# Nanobody edits against ferrous iron transport protein A

The target is ferrous iron transport protein A from Bacillota.

Target sequence: MTLNELSPGERGLIIRVGGQGPLRLRLLDMGLISKTAFTMVKRAPLGDPIVLTLRGYTLTIREEDAMQIEVIKQ

Starting nanobody, numbered sequentially along the chain: QVQLVETGGGLVQTGGSLRLSCKASGRTDGIYVEGWFRQAPGKERDFVAKIYRRSGTTTYADSVKGRFTISRDNASNMVYLLMNNLKPEDTAVYYCAATVLYYYSGVPYPAKFYWGQGTQVTVSS

All structures and effects described here come from a prediction model rather than measurement, and real binding may differ.

## The three CDR loops

Design 1 makes the binder edits E34->N in CDR1, Y52->L in CDR2 and F113->L in CDR3. In silico, its affinity declines relative to the reference, the best design so far, which here is the starting sequence. Neither sequence has a reliable placement on the target, so contacts cannot explain the decline.

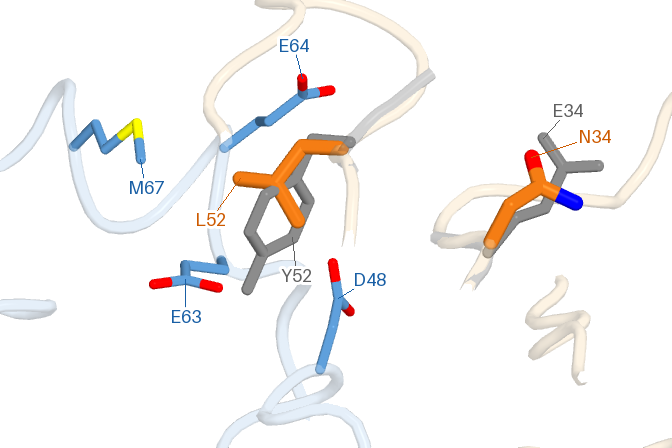
Y52->L and E34->N near target D48, E63, E64 and M67, with the old binder laid onto the new pose, old side chains in gray, new ones in orange and target residues in blue. Dashes in these pictures mark polar contacts in a single prediction; some don't hold up in repeat predictions, and the text doesn't count them.

Design 2 combines K50->L in CDR2 with L101->E and A111->I in CDR3, and the change seems to hurt predicted binding. It removes a positive charge, adds a negative one and enlarges a small side chain. The binding mode stays uncertain, and the three effects cannot be separated.

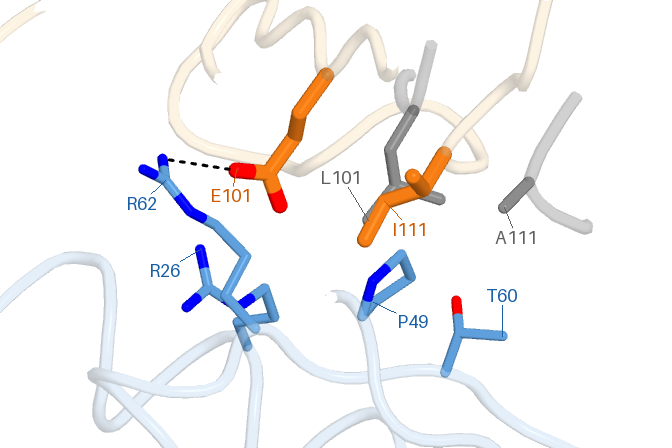
A111->I and L101->E with target R26, P49, T60 and R62.

When design 3 puts Y32->W into CDR1 and Y103->F and G106->D into CDR3, modelled affinity falls. Both tyrosine hydroxyls disappear and a flexible glycine gives way to an acid, but the model offers no dependable complex in which to judge them.

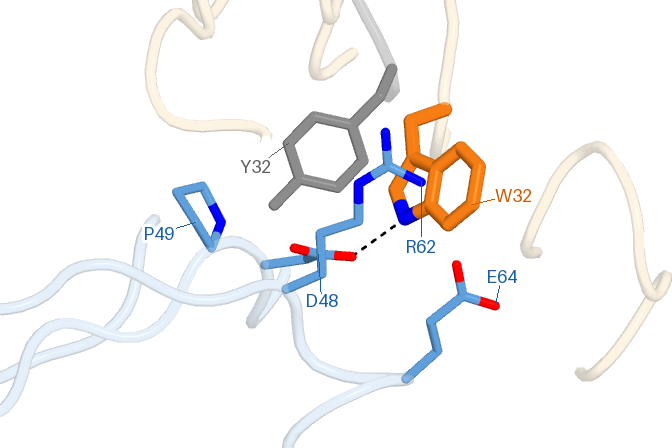
Y32->W with target D48, P49, R62 and E64.

Design 4 carries T57->S in CDR2, and its computed affinity is on par with the reference. Serine keeps the hydroxyl, drops a methyl group and makes no consistent contact with the target. The edit is not retained.

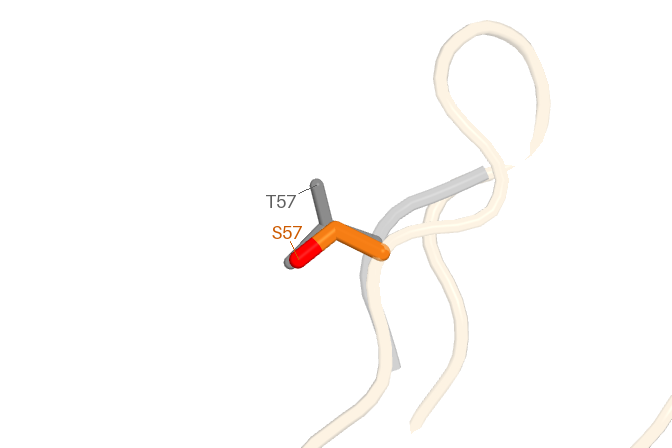
T57->S, with no target residue close enough to be drawn.

The V33->A edit in CDR1, design 5, seems to weaken predicted binding. Alanine offers less hydrophobic surface than valine, although with neither complex well defined, no particular lost contact can be blamed. The starting sequence remains the reference.

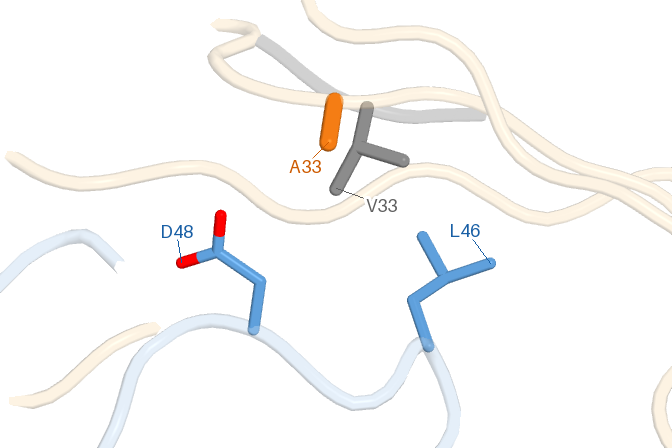
V33->A with target L46 and D48.

## The two ends of CDR3

With F113->T in the binder, design 6 rises in predicted affinity and becomes the reference. The model now settles on a binding mode, in which T113 rests against P45 in a loop of the target. A smaller side chain may let this loop approach more closely than the phenyl ring allows, though the uncertain starting complex prevents a direct comparison.

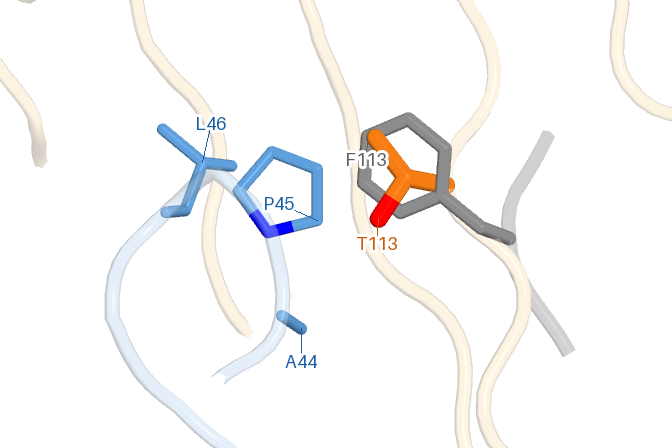
F113->T with target A44, P45 and L46.

Design 7 introduces T99->W near the start of CDR3, and in silico its affinity drops far below the reference. Binder T99 lies in light contact with target L46, D48 and P49, whereas the tryptophan variant has no trustworthy placement. The likely reason is that the space beside the target loop is too small for an indole ring.

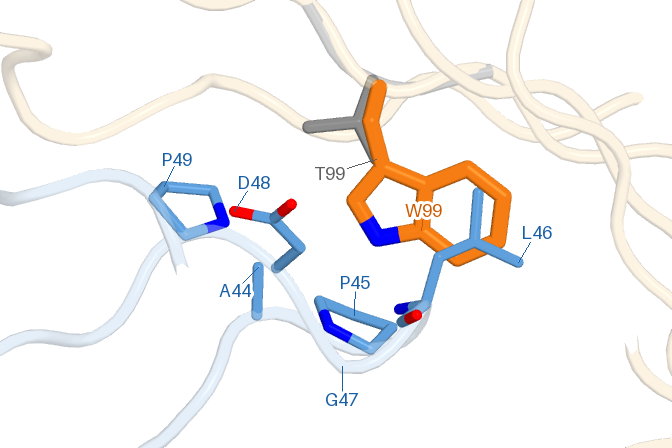
T99->W, laid onto the earlier design's pose, with the target loop from A44 to P49.

Design 8 combines V33->Y, T99->R and P108->H, which together seem to hurt predicted binding severely. In the reference, binder V33 sits against target L46, T99 skirts the same loop and P108 leans on target M30. All three replacements are larger, and the defined binding mode is lost. Crowding at position 99 would agree with design 7, but any of the edits could be responsible.

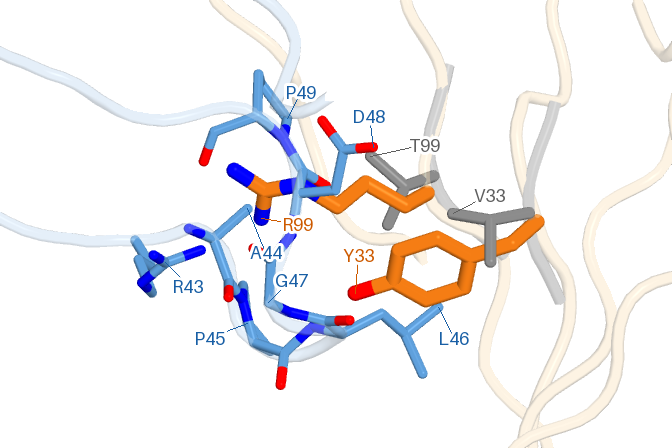
V33->Y and T99->R, laid onto the earlier design's pose, with target residues R43 to P49.

## CDR1 positions 32 and 35

When design 9 puts G35->A into the binder, expected affinity falls sharply. G35 only grazes target L46, yet one added methyl group leaves the model unable to place the binder reliably. Glycine may be valuable for the room it leaves for the leucine, or for a backbone shape that other residues adopt less readily.

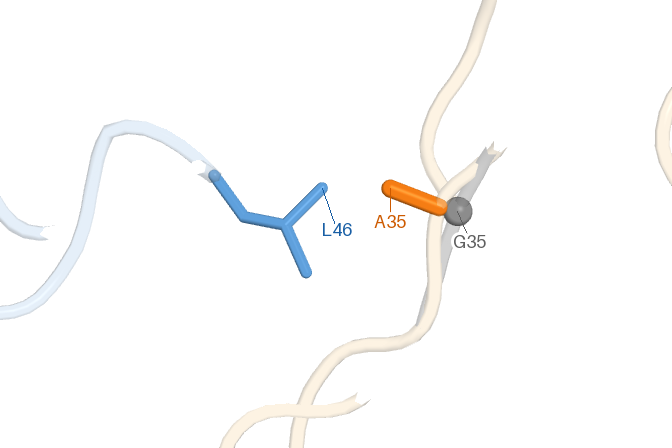
G35->A, laid onto the earlier design's pose, with target L46.

Design 10 carries Y32->N, and its computed affinity declines relative to the reference. Binder Y32 hydrogen bonds to target D48, including its backbone, and lies against both D48 and R62. Asparagine keeps a hydrogen bond to D48 but loses the backbone bond and the packing.

The surrounding contacts also shift. Binder Y52 trades its hydrogen bond to target D48 for one to E63, binder K50 forms a salt bridge with that glutamate, and binder V33 gains contact with D48. These additions apparently do not make up for the tyrosine.

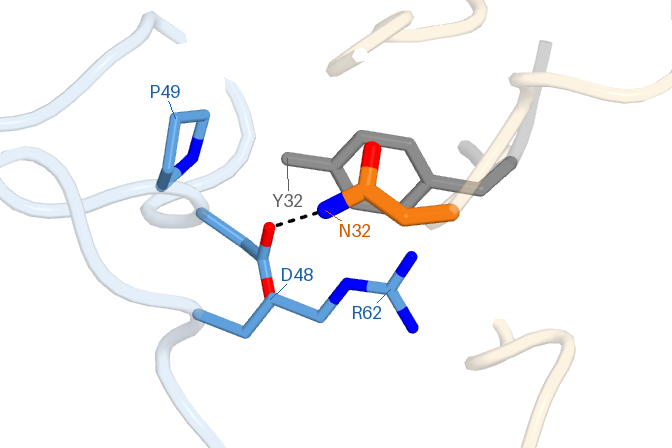
Y32->N with target D48, P49 and R62.

The G35->N edit of design 11 seems to do large damage to predicted binding. As with alanine, the light contact with target L46 gives way to an unresolved complex. A small nonpolar side chain and a polar one fare similarly, which suggests that the position has little tolerance for either kind. Design 6 remains the reference.

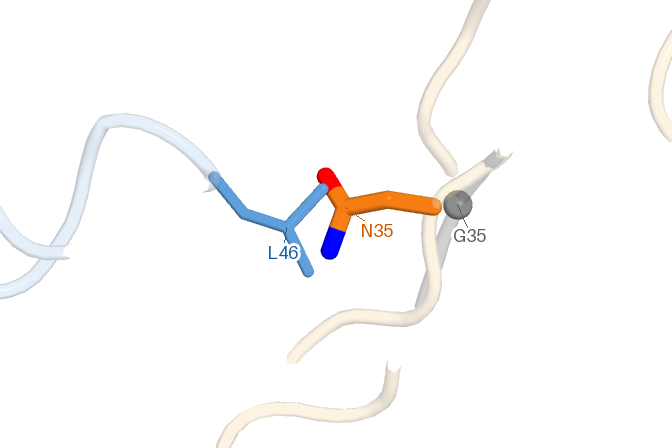
G35->N, laid onto the earlier design's pose, with target L46.

## Side chains across CDR1 and CDR3

When design 12 puts V33->I, E34->M and P110->E into the binder, predicted affinity rises substantially, and all three edits pass into the new reference. I33 keeps the valine's contact with target L46 and also reaches D48. M34 only brushes target L46 and E110 only brushes target T60, as their predecessors do. Elsewhere, binder F47 gains contact with target L46 and binder L101 with target P49, while binder A97 loses its contact with L46.

The binder therefore appears to sit somewhat differently around the loop. Removing the charge at position 34, near a hydrophobic leucine, could contribute, as could freeing the backbone at position 110, but this design isolates none of the edits.

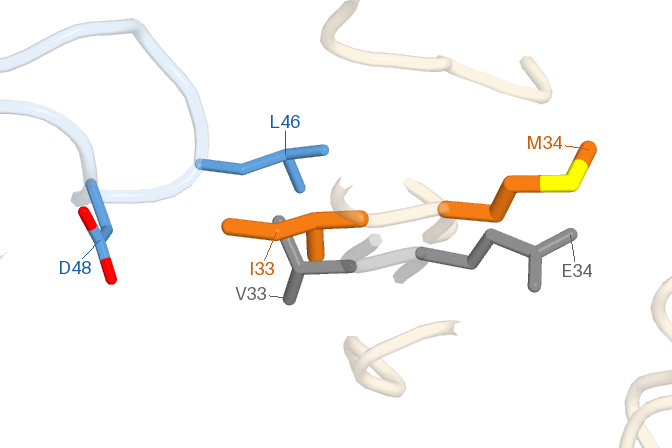
V33->I and E34->M with target L46 and D48.

Design 13 carries Y32->H, and in silico its affinity declines relative to the reference. Tyrosine here hydrogen bonds to target D48 and lies against D48, P49 and R62, whereas histidine retains only the hydrogen bond. Together with the asparagine result, this suggests that a polar contact is insufficient and that the reach and broad face of the tyrosine ring matter.

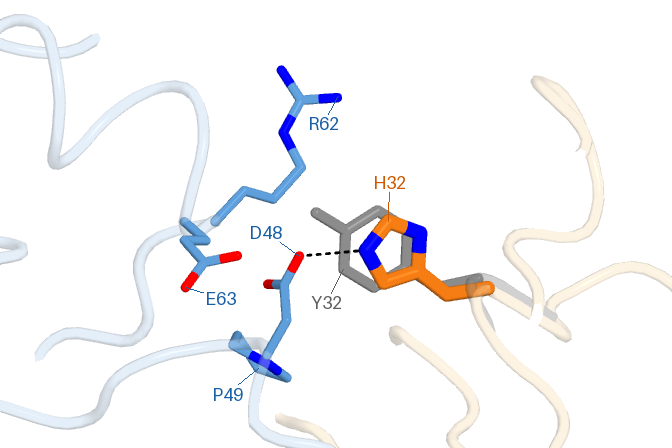
Y32->H with target D48, P49, R62 and E63.

The T113->E edit of design 14 seems to leave predicted binding about where it is. Glutamate rests against target P45 as threonine does, presumably through the nonpolar part of its side chain. The contact thus appears not to depend on threonine's particular shape, and the reference keeps T113.

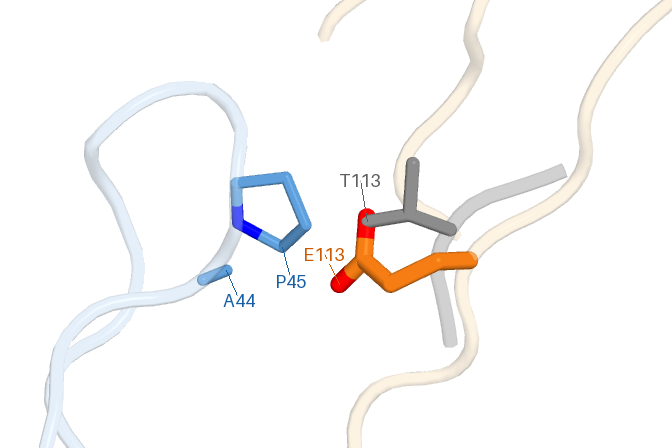
T113->E with target A44 and P45.

With P108->N in CDR3, design 15 gains modelled affinity and becomes the reference. The edited residue stays peripheral: proline lightly touches target M30 and T60, and asparagine lightly touches M30 and L59. The clearer changes involve its neighbors, as binder V107 gains contact with target D29 and binder Y109 with target T60 and I61. Releasing the proline's backbone constraint may let this part of CDR3 settle against the target's helix and strand.

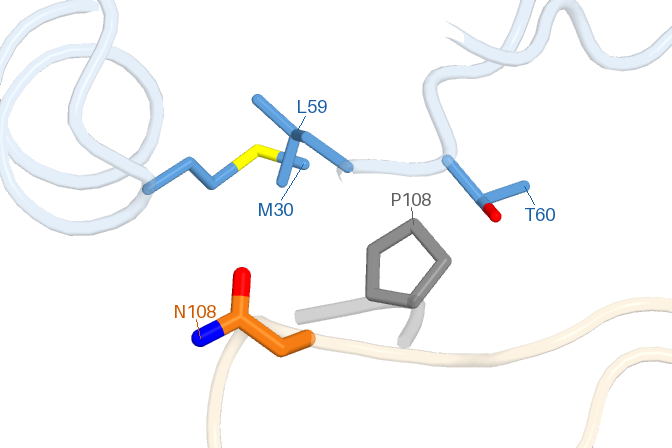
P108->N with target M30, L59 and T60.

Design 16 makes the reversion I33->V, and its computed affinity is on par with the reference. Valine keeps the contact with target L46 and gives up the one with D48, which therefore seems dispensable in this background. The result suggests that the gain in design 12 owes more to E34->M, P110->E or their combination than to the isoleucine. The reference keeps I33.

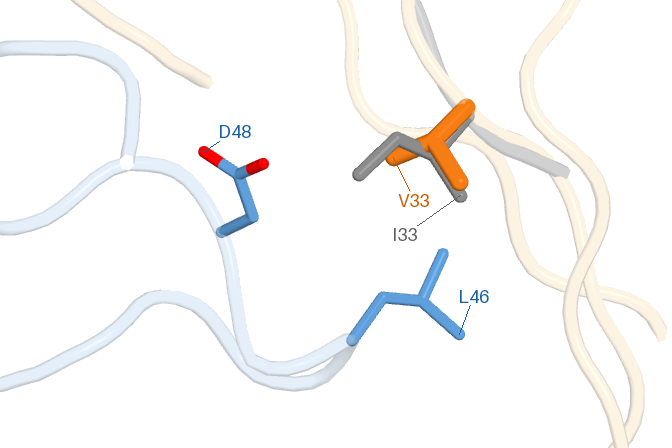
I33->V with target L46 and D48.

## The whole interface

Design 15 is the best overall, with far higher predicted affinity than the start and a confidently modelled interface. It carries V33->I, E34->M, P108->N, P110->E and F113->T.

Final sequence: QVQLVETGGGLVQTGGSLRLSCKASGRTDGIYIMGWFRQAPGKERDFVAKIYRRSGTTTYADSVKGRFTISRDNASNMVYLLMNNLKPEDTAVYYCAATVLYYYSGVNYEAKTYWGQGTQVTVSS

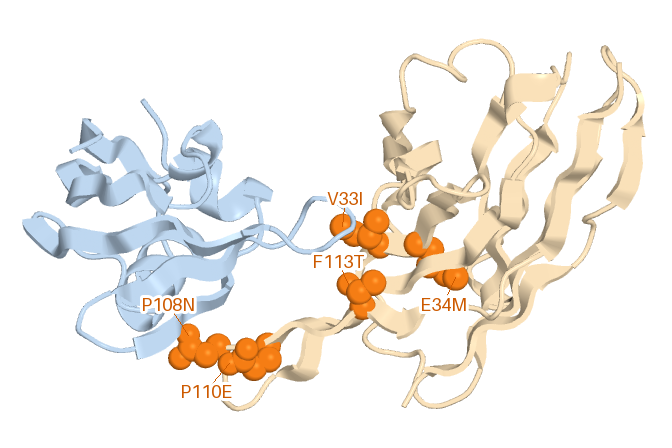
The whole final complex, with the target in pale blue, the binder in pale orange and the side chains that differ from the start as orange spheres.

The predictions favor a binder that encloses the target's P45–P49 loop with mostly hydrophobic and aromatic side chains. Target P45 meets binder T113 and the framework residues F37 and W115. Target L46 is surrounded by binder I33, F37, F47 and K50, with the lysine also hydrogen bonding to its backbone. Position 33 accepts either isoleucine or valine, and position 113 either threonine or glutamate.

At target D48, the model favors tyrosines that both hydrogen bond and pack, as binder Y32 and Y52 do. Y32 also covers target P49 and R62, supported by binder L101 against both and A111 against P49. Further along CDR3, binder V107 lies against the helical target residues R26, D29 and M30, while binder Y109 spans target T60 to R62 and hydrogen bonds to the R62 backbone. Asparagine is preferred to proline between them at position 108. M34 and E110 are supported only as part of a combined edit.

The predictions argue against replacing binder G35, adding bulk at position 99, shortening Y32 to asparagine or histidine, and keeping phenylalanine at 113. Alanine at 33 is also disfavored, though only on evidence from the starting background. Overall, they favor ring packing together with hydrogen bonds at target D48 and R62, and small binder residues at positions 35 and 99, where the target loop appears to need room.